# Nanobody variants against a phage transcriptional regulator

The target was a phage transcriptional regulator from Enterobacterales.

Target sequence: MNCTKTNSLNGRIKAAEQVINHFSSPYQAAKALECSYEAIKTYRKRGLPEKVALLCHMSTDIPYTYNPADYGRNPENLSLVLTKPAHQ

Starting nanobody, numbered sequentially along the chain: EVQLLESGGGEVQPGGSLRLSCAASGFTFSSYDMSWYRQAPGKQREWVSTIDSDGDTWYAESVKGRFTISRDNAKNTLYLQMSSLRAEDTAVYYCAKMEDNGRGTYDDEDAYWGQGTLVTVKP

Modelled complex:
């Protein structure tokens, strides 16, 4: 019945893996995200926090796109703009 | 002084296996994150795998599922079990002692390095 919670957790864990694997090591991910290595371990186990996901979405370097479903959000409720920022 | 001595390198056919070892001394081995790096000819040194002091493991995407990092704290030894080896795995493999707080830059200046052991995967 409540499969949304389980799917959201898997999505948040996949997001964490995608973000962390972009960097050359977990220590470089911690440096770039300005967090501790212990936080990186937590993200891998419990999923990427929404605040961090939104920061990564705003990044031009990280190939991650915020998915509202991973956080239980309906994008139509806030008319979200989900495209990544343009660069140069 | 911190000493790291890698061994177990050699020539191997594609699809083969090797086990690398790193004998460590001069520090409390169990207290530090330990890593393997590699450097192929003409390329920058790249991170391969880490096992932290809690035993949690990390792998570069290029080796995930083929390499297994482990440690034996009683023997002060770090291991890398390599299987399904490919030509692109040809490199000098280095053992590295990482800083214990996990903060700051993890470049060559922030880690202690061994002399390396050569792994050659024949074409």
């Amino acid at each position: 019945m409540n499969c949304t919670k389980t799917n959201s957790l898997n999505g948040r864990i996949k997001a964490a893996e995608q973000v962390i694997n972009h960097f050359s090591s977990p220590y470089q991910a911690a440096k770039a995200l300005e967090c501790s290595y212990e936080a990186i371990k937590t993200y891998r186990k419990r999923g990427l926090p929404e605040k961090v996901a939104l920061l990564c979405h705003m990044s031009t370097d990280i190939p991650y796109t915020y998915n509202p479903a991973d956080y239980g959000r309906n994008p139509e409720n806030l008319s979200l703009v989900l495209t990544k920022p343009a660069h140069q | 002084e911190v000493q790291l001595l890698e061994s177990g390198g050699g020539e191997v056919q594609p699809g083969g296996s090797l086990r690398l070892s790193c004998a460590a001394s001069g520090f409390t081995f169990s207290s530090y994150d330990m890593s393997w790096y590699r450097q192929a000819p003409g390329k920058q040194r790249e991170w391969v795998s880490t096992i932290d002091s809690d035993g949690d493991t990390w792998y570069a995407e290029s080796v995930k599922g083929r390499f297994t990092i482990s440690r034996d704290n009683a023997k002060n030894t770090l291991y890398l079990q390599m299987s399904s080896l490919r030509a692109e795995d040809t490199a000098v493999y280095y053992c590295a002692k990482m800083e214990d707080n996990g903060r700051g830059t993890y470049d060559d200046e922030d880690a202690y390095w061994g002399q390396g052991t050569l792994v050659t995967v024949k074409p």

All structures and outcomes described here were predicted by computation, and none was measured in an experiment.

## Trial 1: W58F

Replacing W58 in the binder's CDR2 with phenylalanine had a strongly negative predicted effect. The tryptophan had rested against target I20, P26, Y37, I40, K41 and R44 and hydrogen-bonded to Y37. The variant could not be placed reliably on the target, perhaps because phenylalanine offers a smaller ring and no hydrogen-bond donor.

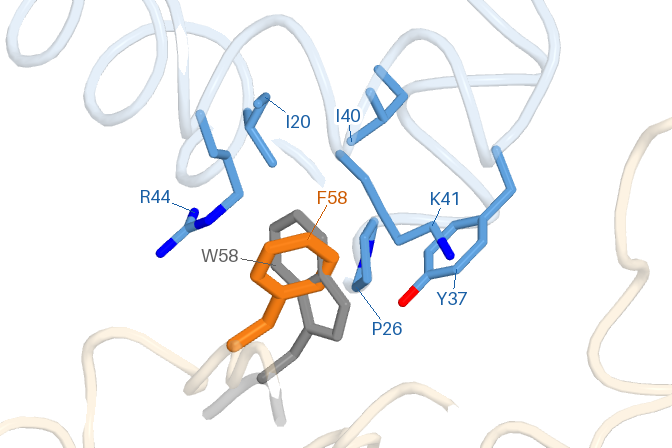
W58F, with the old side chain in gray, the new one in orange, and target I20, P26, Y37, I40, K41 and R44 in blue. Only one of the repeated predictions is pictured each time, with dashes for its possible hydrogen bonds; the text goes by what most predictions agree on, which may be fewer bonds.

## Trial 2: W58L

For W58L, the predicted effect was also strongly negative relative to the start. No dependable binding geometry emerged. Leucine is hydrophobic but lacks the broad, flat indole, which suggested that hydrophobicity alone did not satisfy this patch of the target.

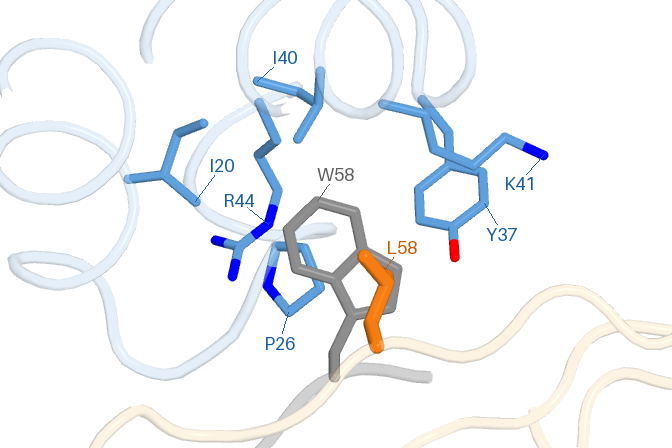
W58L beside target I20, P26, Y37, I40, K41 and R44.

## Trial 3: W58S

W58S produced a large negative predicted effect. The complex was again uncertain. Serine can form hydrogen bonds, but it was probably far too short to cover the surface that tryptophan had occupied.

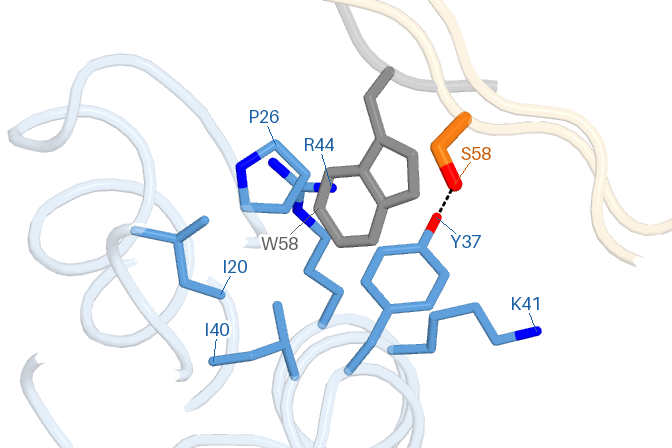
W58S with target I20, P26, Y37, I40, K41 and R44.

## Trial 4: T105D

In CDR3, T105D had a strongly negative predicted effect, and the start remained the best design so far. Binder T105 had made no consistent contact with the target, and the variant had no trustworthy placement, so the contacts did not explain the loss.

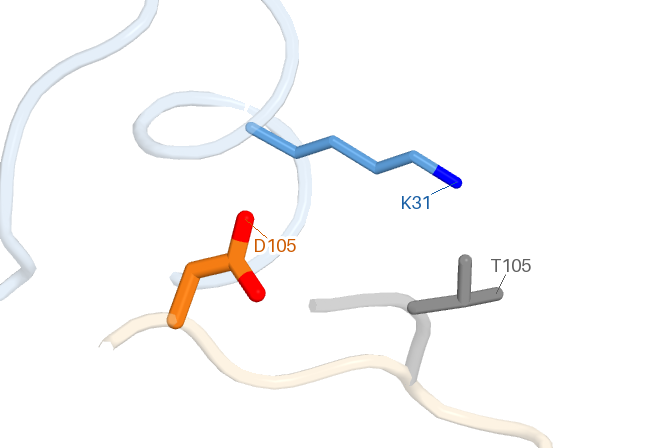
T105D near target K31, with the variant laid onto the earlier design's pose.

## Trial 5: D33N

The predicted effect of D33N, in CDR1, was strongly positive, and the variant became the best design so far. Binder D33 had leaned against target Y27 and hydrogen-bonded to it. N33 kept the hydrogen bond without the close packing, and binder framework residue W47 lost its contact with target S24.

No new contact accounted for the gain. One possible reason is that a neutral amide costs less to shield from water beside an aromatic ring than a charged carboxylate does.

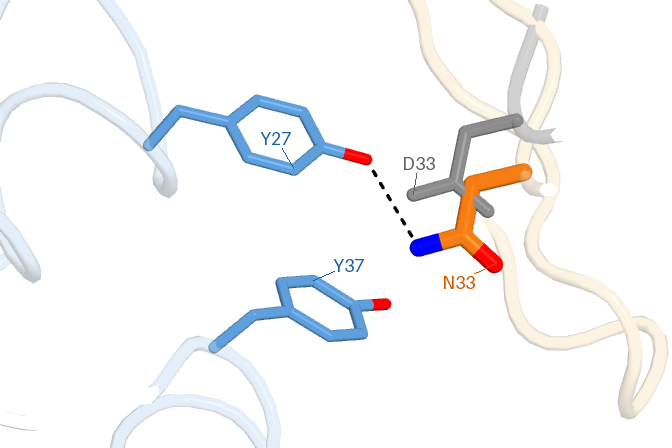
D33N beside target Y27 and Y37.

## Trial 6: W58Y

Made on the D33N design, W58Y gave a large negative predicted effect. Of the target residues that tryptophan had touched, tyrosine reached only R44, and neighboring binder T57 lost its backbone hydrogen bond to that arginine. An aromatic ring with a polar group was apparently not enough without the indole's shape.

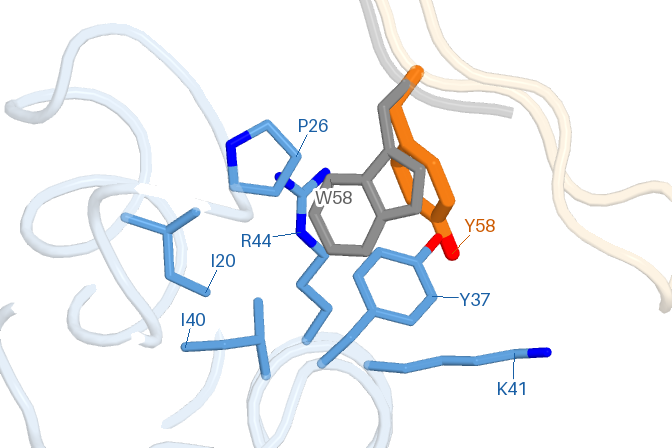
W58Y among target I20, P26, Y37, I40, K41 and R44.

## Trial 7: W58D

With W58D, the predicted effect was negative. Aspartate exchanged the tryptophan's broad contacts for a salt bridge to target R44. Elsewhere in CDR2, binder D52 lost its hydrogen bond and packing with target Y37 and came near the like-charged target E38, while binder D54 lost its salt bridge to target K41.

In CDR3, D107 gained a hydrogen bond to target Q28, and D108 met target Y27. These additions and the new salt bridge may have softened the loss.

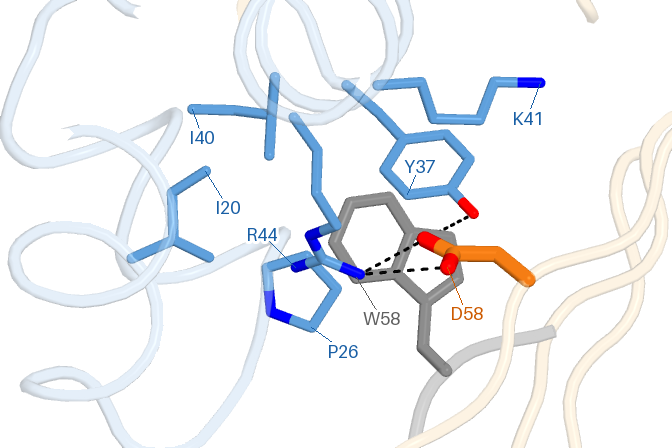
W58D shown with target I20, P26, Y37, I40, K41 and R44.

## Trial 8: W58R

The replacement W58R had a strongly negative predicted effect. It left the binder without a reliable position on the target. Besides removing the indole, it would have brought a positive charge close to target K41 and R44, a likely source of repulsion.

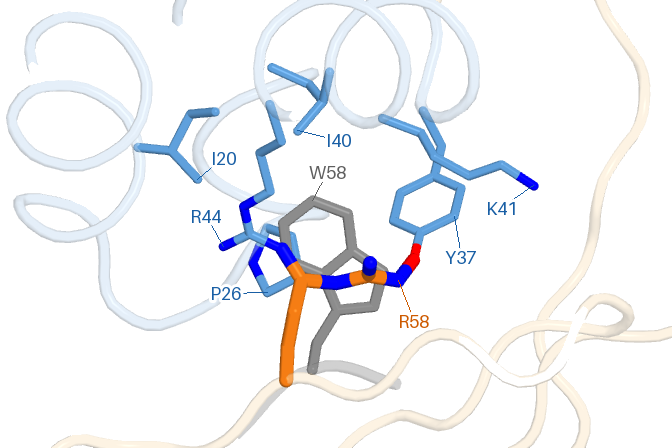
W58R next to target I20, P26, Y37, I40, K41 and R44.

## Trial 9: G104N

G104N, in CDR3, was essentially neutral in its predicted effect and was not carried forward. Neither glycine nor asparagine engaged the target consistently. The loop seemed to tolerate a small polar side chain here without profiting from it.

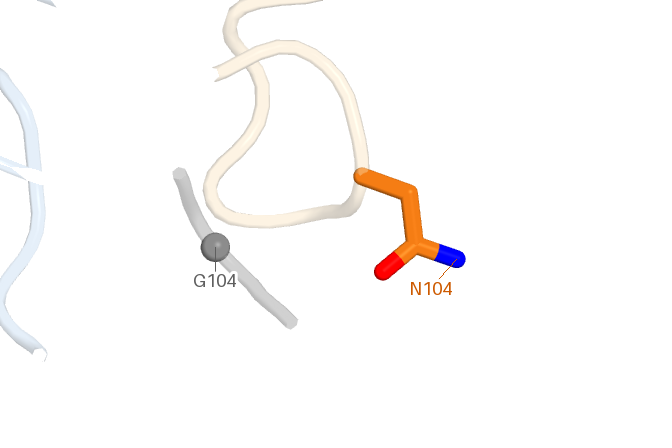
G104N, with the old binder laid onto the new pose and no target residue close enough to be drawn.

## Trial 10: S35R

A large negative predicted effect followed from S35R in CDR1. Binder S35 had only grazed target Y27, and the variant yielded no credible complex. A long, charged arginine may not have fitted where the binder closed around that tyrosine.

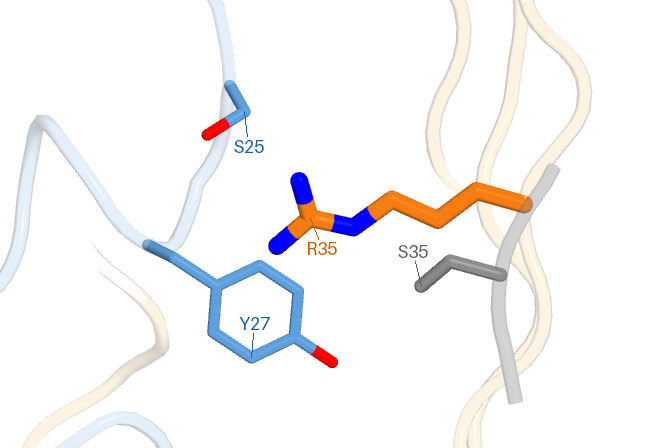
S35R near target S25 and Y27.

## Trial 11: D52N

For D52N, in CDR2, the predicted effect was strongly negative. Binder D52 had lain against target Y37, hydrogen-bonded to it and formed a salt bridge with target K41. The variant's placement was uncertain, but asparagine is close to aspartate in size, so the missing charge was a plausible cause. The same exchange had helped at binder position 33, where the aspartate had no salt bridge to lose.

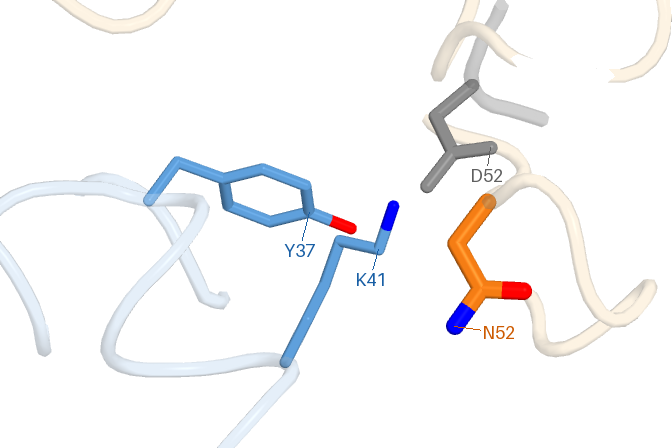
D52N beside target Y37 and K41.

## Trial 12: G104V

G104V had a positive predicted effect, making D33N/G104V the best design so far. Where glycine had made no lasting contact, valine settled against target E34 and C35. More of CDR3 also engaged: binder D100 and D108 came against target Y27, and D108 gained a hydrogen bond to target Q28.

Since asparagine had changed little here, simply replacing glycine did not seem sufficient. Valine's compact, branched, nonpolar side chain may have both supplied a contact and steadied the loop against the target.

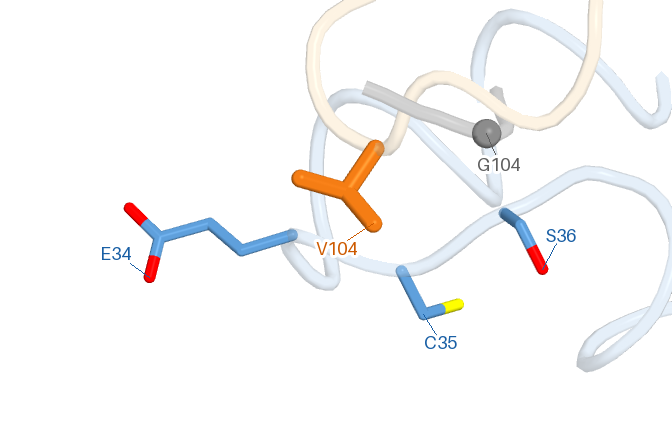
G104V near target E34, C35 and S36, with the old binder laid onto the new pose.

## Trial 13: D56Q

Against D33N/G104V, the CDR2 replacement D56Q had a negative predicted effect. In that design, binder D56 lay along target K41 and formed salt bridges with K41 and K45. Glutamine still touched K41 but lost the charge pairing, which was probably the more valuable part of the interaction.

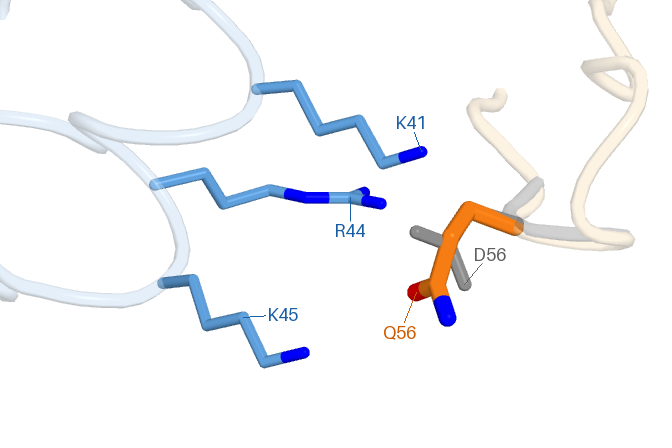
D56Q with target K41, R44 and K45.

## Trial 14: W58F

When W58F was made on D33N/G104V, its predicted effect was negative. Phenylalanine stayed in contact with target Y37, K41 and R44, but lost P26, I40 and the hydrogen bond to Y37. Binder D107 gained a hydrogen bond to target Q28.

The penalty was milder than in trial 1, possibly because the improved interface elsewhere held the binder in place. The smaller ring still covered only part of the patch.

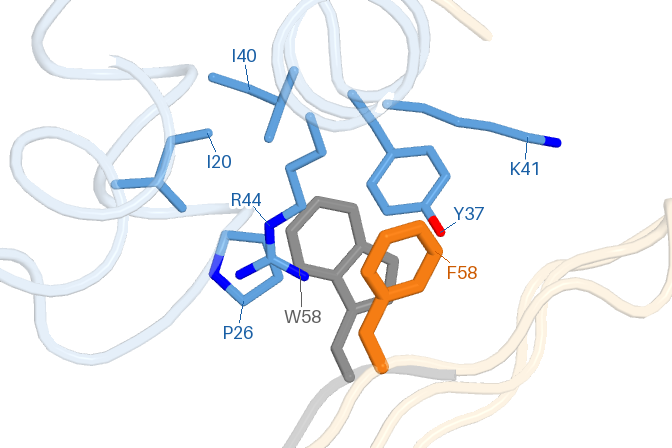
W58F alongside target I20, P26, Y37, I40, K41 and R44.

## Trial 15: D108P

The predicted effect of D108P, in CDR3, was about neutral, and the replacement was not kept. Binder D108 had hydrogen-bonded to target S25 and Q28 and touched Y27. Proline gave up those hydrogen bonds but sat against target Y27 and Q28, while binder D100 gained a hydrogen bond to Y27. The gains and losses appeared to cancel.

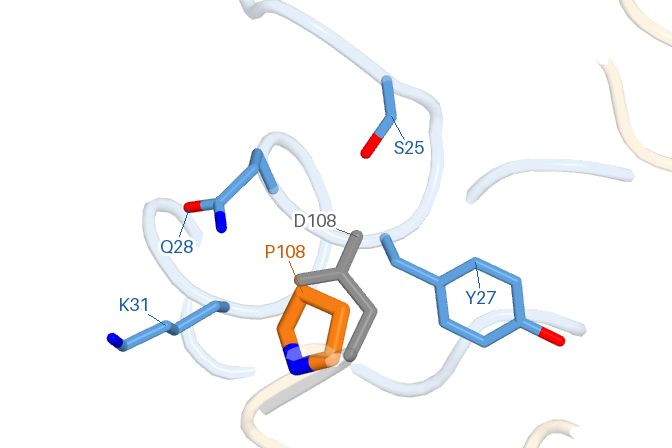
D108P beside target S25, Y27, Q28 and K31.

## Trial 16: Y106D

Y106D, also in CDR3, had a negative predicted effect. The binder's tyrosine had rested on target Y27, whereas aspartate formed a salt bridge with target K31. Binder D100 and D108 also lost their packing with Y27, and binder V104 no longer reached target C35. The aromatic ring seemed to help seat the whole loop, a role that the new salt bridge did not fill.

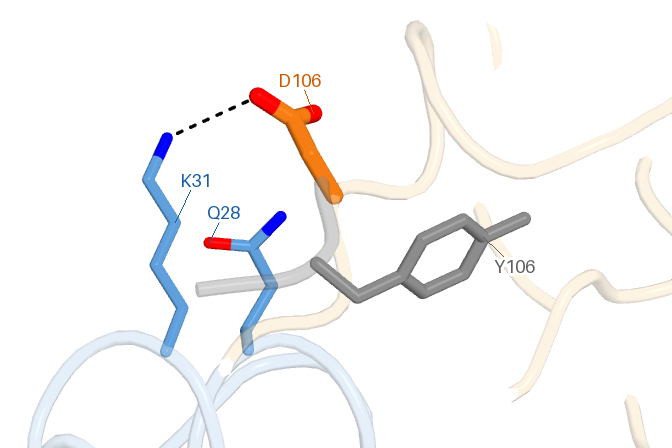
Y106D near target Q28 and K31, with the old binder laid onto the new pose.

## Trial 17: V104W

Changing binder V104 to tryptophan gave a negative predicted effect. The larger side chain kept contact with target E34 but lost C35, and binder D100 came away from target Y27. Together with the glycine and asparagine variants, this suggested that a compact nonpolar fit mattered more here than bulk.

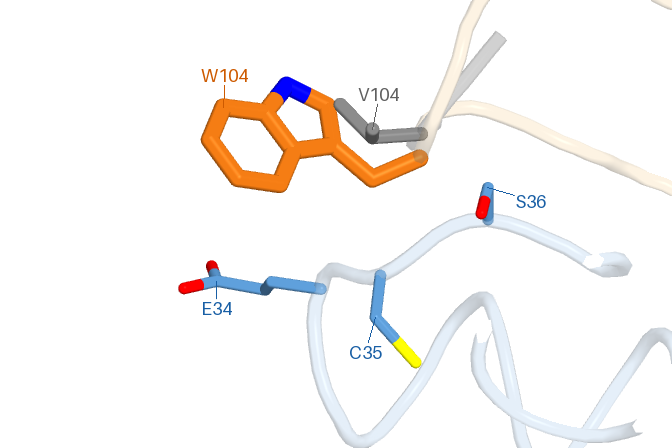
V104W with target E34, C35 and S36.

## The final design and what the target favors

The best design overall was D33N/G104V. Its predicted effect relative to the start was strongly positive, and its interface was modelled with confidence.

Final sequence: EVQLLESGGGEVQPGGSLRLSCAASGFTFSSYNMSWYRQAPGKQREWVSTIDSDGDTWYAESVKGRFTISRDNAKNTLYLQMSSLRAEDTAVYYCAKMEDNGRVTYDDEDAYWGQGTLVTVKP

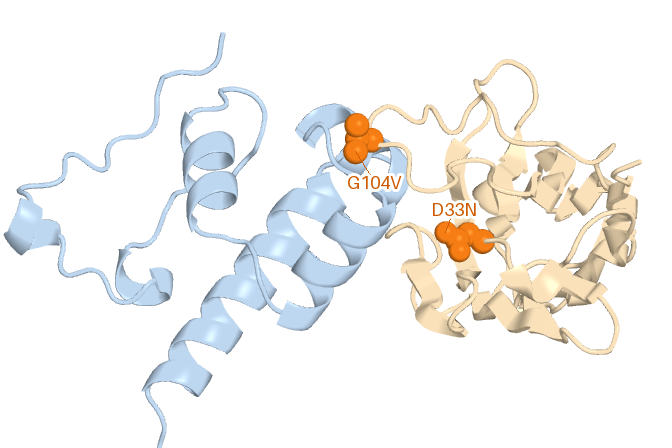
The whole final complex, with the target in pale blue, the binder in pale orange and the side chains changed by D33N/G104V as orange spheres.

In CDR2, the predictions favored tryptophan at binder position 58, spanning target P26, Y37, I40, K41 and R44 and hydrogen-bonding to Y37. Every alternative tried there did worse, including the aromatic ones. Around it, they favored acidic side chains facing the target's lysines: binder D52 paired with K41, and binder D56 with K41 and K45. Binder D54 also paired with K41, but was never replaced.

The other center of the interface was target Y27. Here the predictions favored a neutral hydrogen-bonding amide at binder position 33 and the aromatic tyrosine at 106. A compact valine at binder position 104 reached target E34 and C35 and brought further CDR3 contacts with it, while position 108 accepted either aspartate or proline.

On the binder, the predictions argued against replacing W58, neutralizing D52 or D56, putting arginine at 35 or tryptophan at 104, and introducing aspartate at 105 or 106. A new salt bridge did not make up for a lost aromatic side chain at either 58 or 106.